# Substitutions in a minibinder against a Lentzea DUF4241 protein

The target is a DUF4241 domain-containing protein from Lentzea.

Target sequence: MDLDVFVPELIRRNWAWADLNSPCGALPQWIERAGDLVADGEIVWSTPDDAPFGEAAHEVPPGTYPVFIGTDGYSADDGRTRYDVRVVFIALAGPEKLAAATWRHDQAGLMTVENYTWLASAKANEFVTGETFARLKDAVLSAESVHRRGPWPNEVVDPDSGLNVLLFPSYDGGSGISCIELVDEDELVGLLHFSYGI

Starting binder sequence: MDKPLTADQQHRLNIHLEDIASFQRFAAENALSSDPEIHAFIRITITVINMFLEKIPERFPEQPSVRDSLLSQFKSIRKKLKQILEDNS

Predicted starting complex, target first:
């Protein structure tokens, strides 16, 4: 089955469970693929004020992992649609393992809330200069960025390894609390993170 | 007297109202839980509510009825969540 169809349906079907066992909020209007994360070591997400290095981290094998997002749109005062990404899901395995997974909550750190989310491996963040950080933050928060439903910044920060960073507008979204792990026979097969509207 | 909400403020209000409903359901469904993992999420939810209580006045500076309603509802949920931790520890 195509992951681009399978994962959004998996999230929708399990949303009531996730909300009952963790305060997830409302189901996003769109759930769709946002690209791939090339990761090595820890996957980290945050909503950093000065630097991208956050508190929500999960160890993963080196690999390329599909990323899905949950997005809301609303009509802004200027008549254009503005977008807010509230959910990020990372598929760490294929459809069979994702379908068989047990959904369980996980403890994660809280971060200071900004108007965007930063997703990267910890190793990728080692290649991010202050100049690169500032440029990507400005790009994701730009008028052009917040008025389209993707694609949002996805930048390779180390050409040799392909390690990249992904950014999403979260209109008062914050660093996600890592709330839901998908686990199949003690193997982490997916991560579902939430940005609360602060 | 509340000034009209901007579109951004209306979107944020809608999200807060959905969070309130979700947090109320979470508290009700787990009112008697001794499960350590649920208690960990209760503590996280309390921390999130504390952040909302700090930010809501900044977000609705000219809408005191909306502001006071949101503050009251989140404070009520926080009280219930703290009681769950005390009663089932």
């Amino acid at each position: 089955m195509d992951l681009d169809v399978f994962v959004p349906e998996l999230i929708r079907r399990n949303w009531a469970w996730a909300d009952l066992n963790s305060p997830c909020g409302a189901l996003p209007q769109w759930i769709e693929r946002a690209g791939d994360l090339v990761a090595d070591g820890e996957i980290v997400w945050s909503t950093p004020d000065d630097a991208p290095f956050g508190e929500a981290a999960h160890e993963v094998p080196p690999g390329t992992y599909p990323v899905f997002i949950g997005t809301d749109g609303y009509s802004a005062d200027d008549g254009r649609t503005r977008y807010d990404v509230r959910v990020v899901f990372i598929a760490l395995a294929g459809p069979e393992k994702l379908a068989a997974a047990t959904w369980r909550h996980d403890q994660a750190g809280l971060m200071t809330v900004e108007n965007y989310t930063w997703l990267a491996s910890a190793k990728a963040n080692e290649f991010v200069t202050g100049e690169t950080f500032a440029r990507l933050k400005d790009a994701v928060l730009s008028a052009e960025s917040v008025h389209r439903r993707g694609p949002w910044p996805n930048e390779v920060v180390d050409p040799d390894s392909g390690l990249n960073v992904l950014l999403f507008p979260s209109y008062d979204g914050g660093s996600g609390i890592s709330c839901i792990e998908l686990v199949d026979e003690d193997e982490l097969v997916g991560l579902l993170h939430f940005s609360y509207g602060i | 007297m509340d000034k009209p909400l901007t579109a951004d403020q209306q979107h944020r209000l809608n999200i807060h109202l959905e969070d309130i409903a979700s947090f109320q359901r979470f508290a009700a469904e787990n009112a008697l839980s001794s499960d350590p993992e649920i208690h960990a999420f209760i503590r996280i939810t309390i921390t999130v509510i504390n952040m909302f209580l700090e930010k809501i006045p900044e977000r609705f500076p000219e809408q005191p009825s909306v502001r006071d309603s949101l503050l009251s509802q989140f404070k009520s949920i926080r009280k219930k969540l703290k009681q769950i931790l005390e009663d089932n520890s």

All structures and binding effects described here are predicted by computation, and none has been measured in a laboratory.

## 1. What do F41Y and I44A do in the binder's second helix?

With F41Y and I44A, predicted binding is essentially unchanged, so the starting design remains the parent, the best design so far. Binder Phe41 rests against target His105, and tyrosine keeps that contact while also reaching target Ser22. Neither isoleucine nor alanine at binder position 44 makes a steady target contact here, which may be why the smaller side chain is tolerated.

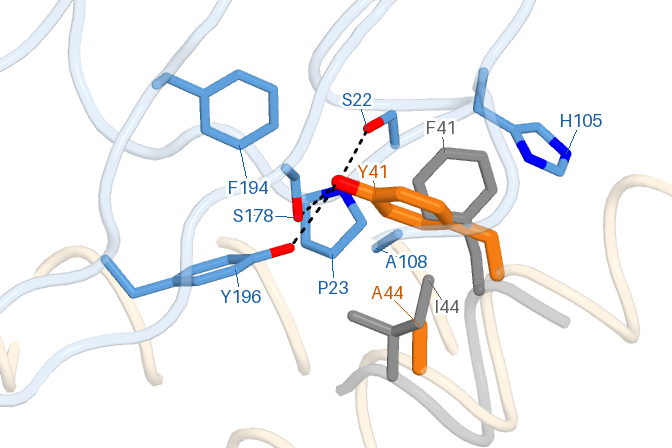
F41Y and I44A with target Ser22 and His105, showing old side chains in gray, new ones in orange and target residues in blue. The close-ups each come from a single predicted structure, whose polar contacts are dashed; some don't hold up in repeat predictions, and the text doesn't count them.

## 2. How does the binder respond to A7I and R59L?

Together, A7I and R59L are predicted to be harmful, and both are dropped. In the parent, binder Ala7 sits against target Ala76 and Asp77, while binder Arg59 meets target Asp172 and Ile198. The variant cannot be placed reliably on the target. Added bulk at position 7 or the loss of a positive charge near Asp172 could be responsible.

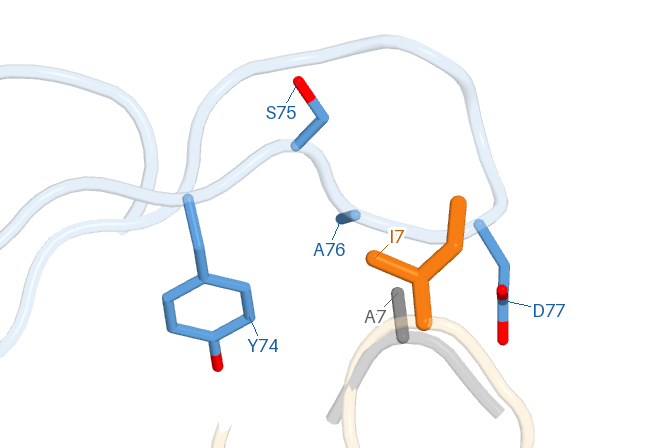
A7I laid onto the parent's pose, with target Tyr74, Ala76 and Asp77.

## 3. What follows from F23I and F26Y in the first helix?

F23I with F26Y is predicted to be harmless but brings no gain, so the parent stays. Binder Ile23 keeps the phenylalanine's contact with target Pro23 but loses target Tyr196. Binder Tyr26 still covers Pro23 and extends to target Leu20 and Asn21, and binder Phe41 now meets Pro23 too. These gains may offset the loss.

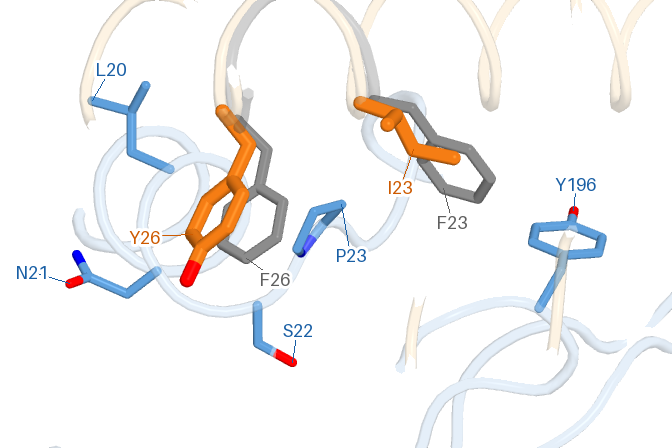
F23I and F26Y with target Leu20, Asn21, Pro23 and Tyr196.

## 4. How do T6D and E37I affect the complex?

T6D and E37I are predicted to destabilize the complex and are not kept. Binder Thr6, in a loop, only grazes target Asp77, and binder Glu37, in the second helix, has no steady target partner. An aspartate at position 6 might repel Asp77, but the variant's placement is too uncertain for contacts to explain the result.

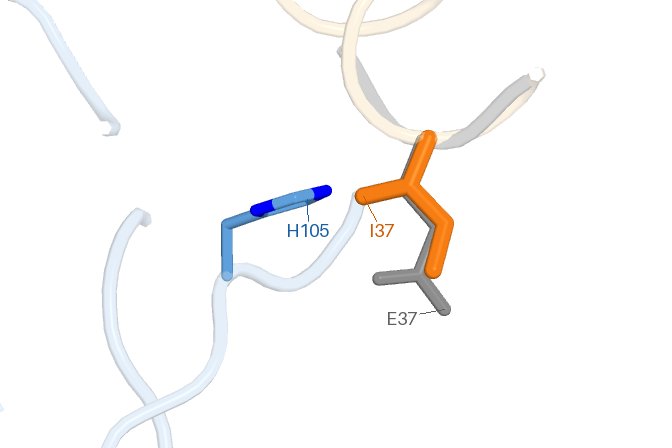
E37I laid onto the parent's pose, with target His105.

## 5. What does F41Y do alone?

F41Y comes out level with the parent in the prediction and is set aside. The binder's ring still lies against target His105 and now touches target Asn21. Elsewhere, binder Arg12 gains contact with target Ile198, while binder Asp8 stops packing against target Tyr74. The added hydroxyl appears to offer no net advantage.

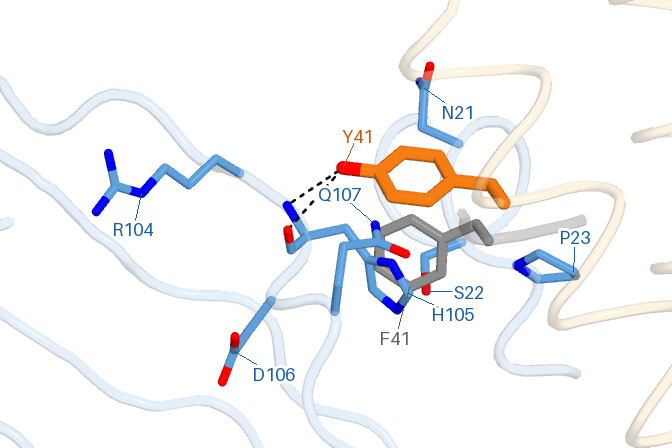
F41Y with target Asn21, Ser22 and His105.

## 6. What is the effect of S22H?

S22H is expected to reduce affinity, so serine stays. Binder Ser22, in the first helix, lightly brushes target Asp19, Pro23 and Cys24. With histidine there, no dependable binding arrangement emerges. A plausible inference is that the imidazole ring needs more room than this part of the target allows.

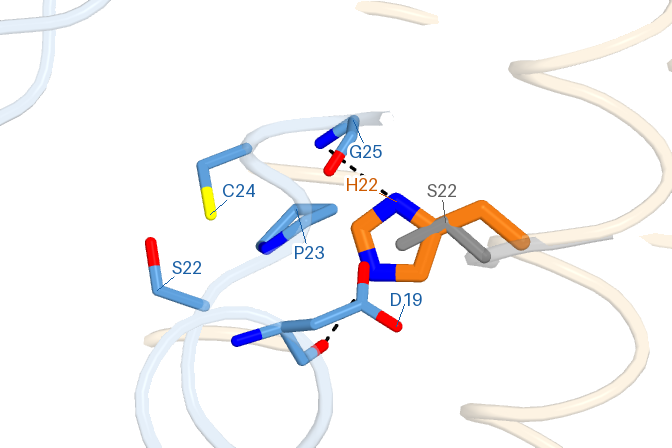
S22H with target Asp19, Pro23 and Cys24.

## 7. How do F26Q and M51L fare together?

F26Q and M51L leave predicted binding about the same, and neither is carried forward. Binder Gln26 gives up the ring's contact with target Pro23 and only skims target Trp17 and Leu20. In the second helix, binder Leu51 settles against target Ile198, whereas methionine just grazed target Leu110. That nonpolar contact may compensate, although other contacts shift too: binder Arg59 gains a hydrogen bond to the backbone of target Gly173, and binder Asp8 loses its bond to target Tyr74.

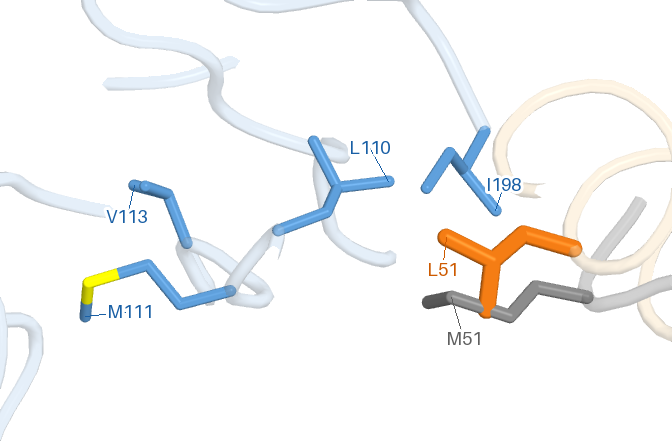
M51L with target Leu110 and Ile198.

## 8. What happens when F26M accompanies F41A?

The design with F26M and F41A comes out ahead in the prediction and becomes the parent. Binder Met26 preserves nonpolar contact with target Pro23. Binder Ala41 only just reaches target Asn21 and His105, where phenylalanine pressed against His105.

Elsewhere, binder Asn30 gains a hydrogen bond to the backbone of target Leu20, and binder Ile15 meets target Tyr171. Binder Asp8, however, loses target Tyr74 and Arg82 and approaches the like charge of target Asp77. Removing bulk may let the helices settle more favorably overall, but neither substitution can be credited alone.

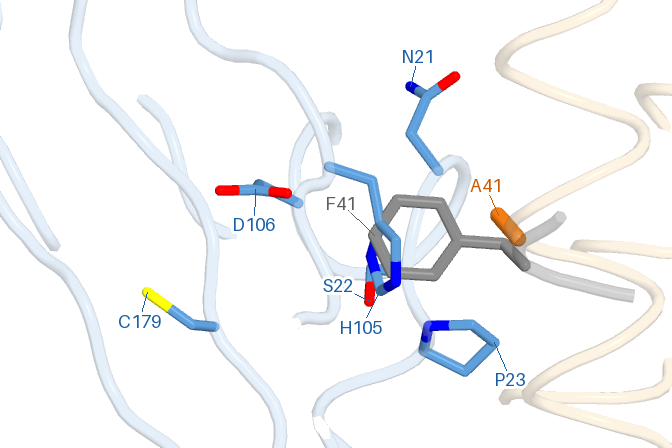
F41A with target Asn21, Pro23 and His105.

## 9. What difference does E29H make?

E29H is predicted to be helpful and joins the parent. Both glutamate and histidine at this position in the binder's first helix lie against target Leu20, and binder Met26 now touches that leucine as well. A flat, mostly uncharged ring probably suits a nonpolar neighbor better than a carboxylate does.

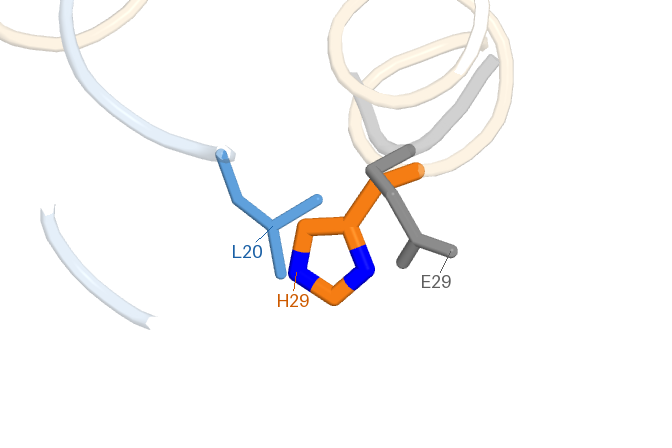
E29H with target Leu20.

## 10. How do M26F and I44E compare with the parent?

Predicted binding is improved by M26F with I44E, and both are carried forward. The restored binder Phe26 contacts target Asn21 and Pro23, replacing methionine's contacts with target Leu20 and Ser22.

In the parent, binder Ile44 now lies against target His105, Gln107, Ile177 and Ser178. Glutamate rests on target His105 and Leu110 and forms hydrogen bonds to the Leu110 backbone and to Ser178. Binder Met51 also gains contact with target Thr112. A carboxylate can satisfy polar groups that isoleucine merely covers, a reasonable explanation for the gain, although I44E is not tested alone.

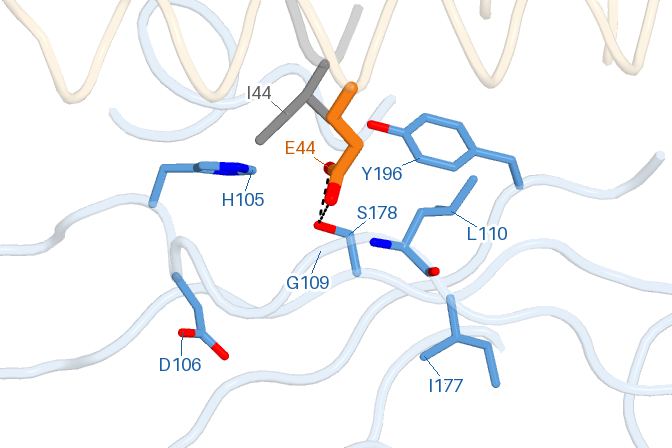
I44E with target His105, Leu110 and Ser178.

## 11. What does A7T change at the start of the first helix?

A7T is expected to leave affinity much as it is, so alanine stays. Binder Thr7 adds contact with target Ser75, Ala76 and Asp77 while preserving the hydrogen bond from its own backbone to Asp77. That bond needs no particular side chain, which may explain why these small residues are interchangeable. Binder Thr6, meanwhile, loses its hydrogen bond to Asp77.

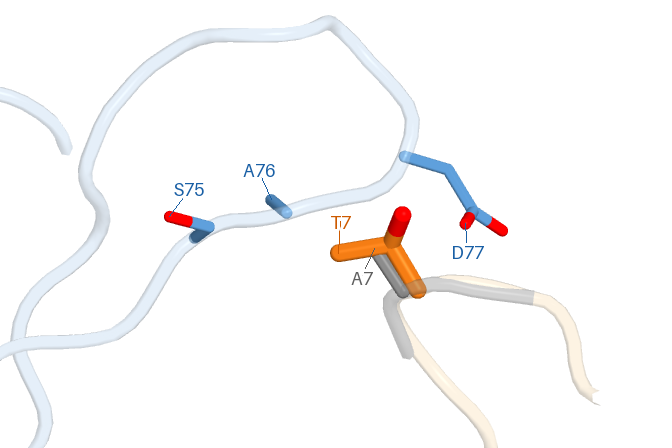
A7T with target Ser75, Ala76 and Asp77.

## 12. Where does F26L leave the design?

F26L comes out behind in the prediction, and the parent keeps phenylalanine. Binder Leu26 touches target Leu20, Asn21 and Ser22 but loses target Pro23, while binder Glu44 gains a hydrogen bond to target Tyr196. Aromatic rings often stack well on proline, so the lost contact may matter in this parent. A ring is not always required, since methionine and glutamine were tolerated in earlier pairs.

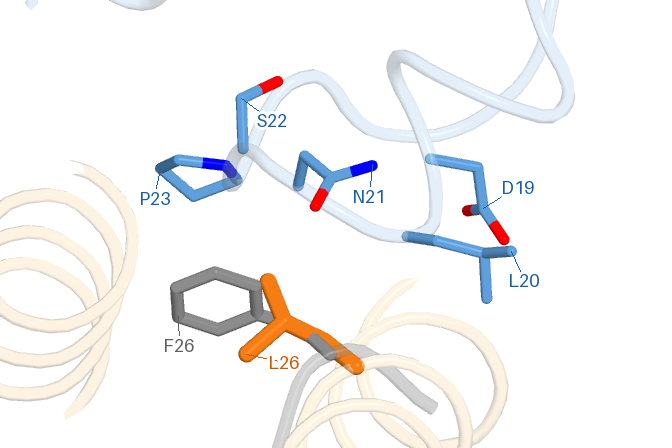
F26L with target Leu20, Asn21, Ser22 and Pro23.

## 13. What comes of pairing S22Q with H29I?

S22Q and H29I are predicted to destabilize the complex severely, and both are discarded. In the parent, binder Ser22 forms a hydrogen bond to target Asp19, and binder His29 leans on target Leu20. The variant has no trustworthy modelled position. Crowding at binder position 22 would agree with the S22H result, but isoleucine at position 29 may also contribute.

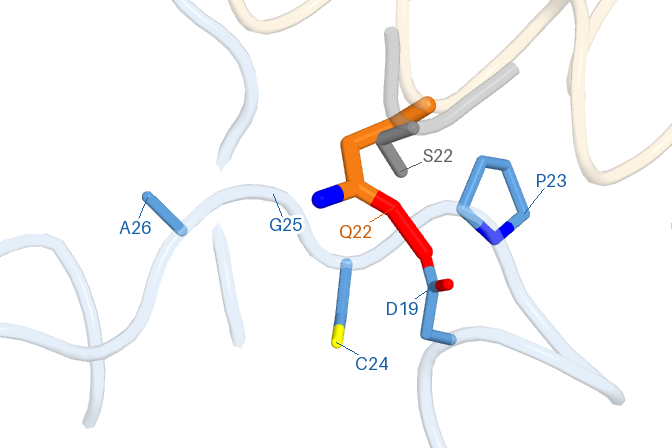
S22Q with target Asp19, Pro23 and Cys24.

## 14. How does the charge reversal D8K play out?

With D8K, predicted binding is about unchanged, and the parent stands. Binder Asp8 makes backbone-mediated hydrogen bonds with target Asp77 despite their like charges. Lysine keeps the bond from its own backbone, removes the repulsion and forms a salt bridge with target Asp172. The benefit may be cancelled elsewhere, as binder Thr6 loses its bond to Asp77 and binder Met51 loses contact with target Thr112.

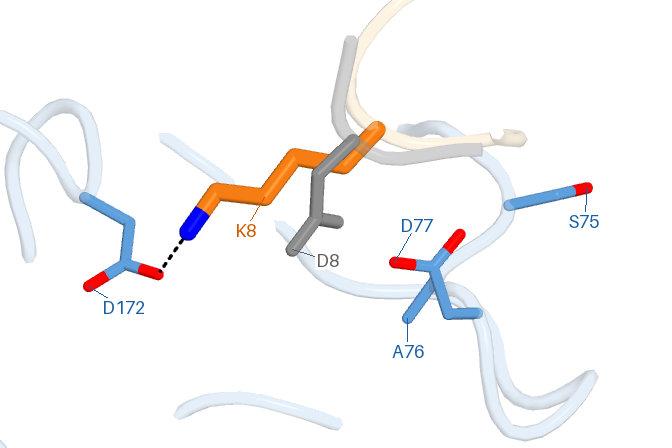
D8K with target Asp77 and Asp172.

## 15. What results from A41Y and R59Y?

A41Y with R59Y is expected to reduce affinity greatly, so neither is kept. Binder Tyr41 contacts target Ser22 as well as alanine's partner, target His105. Binder Tyr59 retains arginine's hydrogen bond to the backbone of target Ile198 and also lies against that residue.

The losses are elsewhere: binder Arg12 no longer bonds to the Ile198 backbone, and binder Glu37 and Ala40 part from target Arg104 and Gln107, respectively. The rings may prop the binder away from these partners, though their effects cannot be separated.

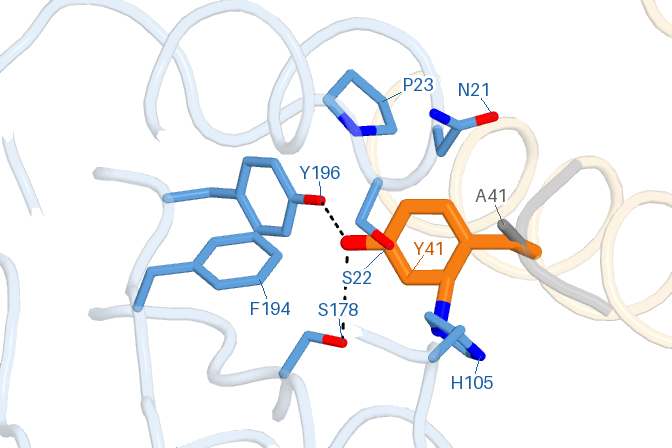
A41Y with target Ser22, His105 and Tyr196.

## 16. What effect do P36I and V48F have?

P36I and V48F are predicted to be harmless, without displacing the parent. In the second helix, binder Pro36 scarcely reaches target Gln107, and isoleucine finds no steady partner. Binder Phe48 keeps valine's contacts with target Leu110 and Tyr196 and adds target Gly176, suggesting room for a larger nonpolar group. Binder His11 gains a hydrogen bond to target Asp84, but both it and binder Arg12 lose target Tyr171, perhaps evening the balance.

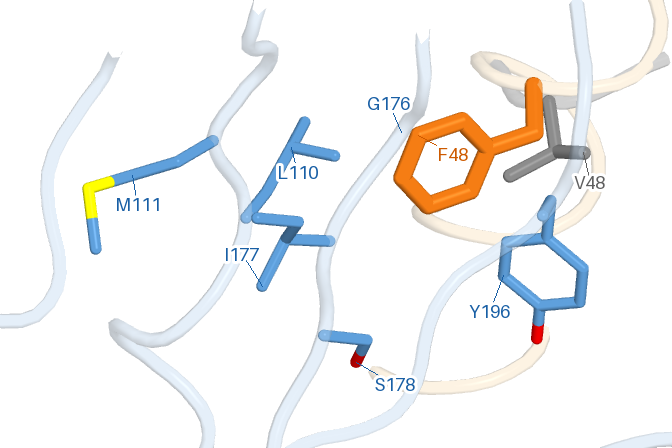
V48F with target Leu110, Gly176 and Tyr196.

## The best design and what the target favors

Design 10 ranks best overall, with predicted binding far better than that of the start. It carries E29H, F41A and I44E, with position 26 back at phenylalanine.

Final binder sequence: MDKPLTADQQHRLNIHLEDIASFQRFAAHNALSSDPEIHAAIRETITVINMFLEKIPERFPEQPSVRDSLLSQFKSIRKKLKQILEDNS

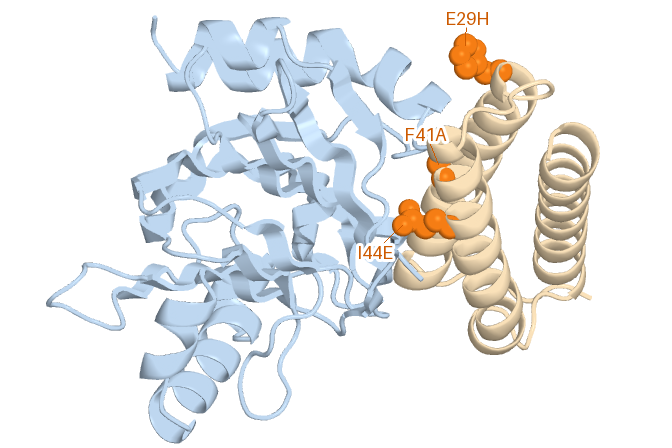
The final complex, with the target in pale blue, the binder in pale orange and side chains that differ from the start as orange spheres.

Along the binder's first helix, the predictions favor a small serine at position 22 beside target Asp19, phenylalanine over leucine at 26 against target Pro23, and histidine over glutamate at 29 against target Leu20. Supporting these, binder Arg25 pairs with Asp19 and binder Asn30 bonds to the Leu20 backbone. Binder His11, Arg12 and Ile15 gather around target Tyr171, while binder positions 7 and 8 hold target Asp77 through their backbones and accept some variation.

Along the second helix, the predictions favor a small residue at 41 and a hydrogen-bonding glutamate at 44, though each arrived with another substitution. Nonpolar binder residues at 48, 51 and 52 cover the target's Leu110, Tyr196 and Ile198 patch.

The predictions argue against enlarging binder Ser22 and, less certainly, against replacing binder Arg59, which changed only in pairs that fell behind. They also give little reason to add bulk simply to touch more of the target, since a local gain often comes with a loss elsewhere in the modelled interface.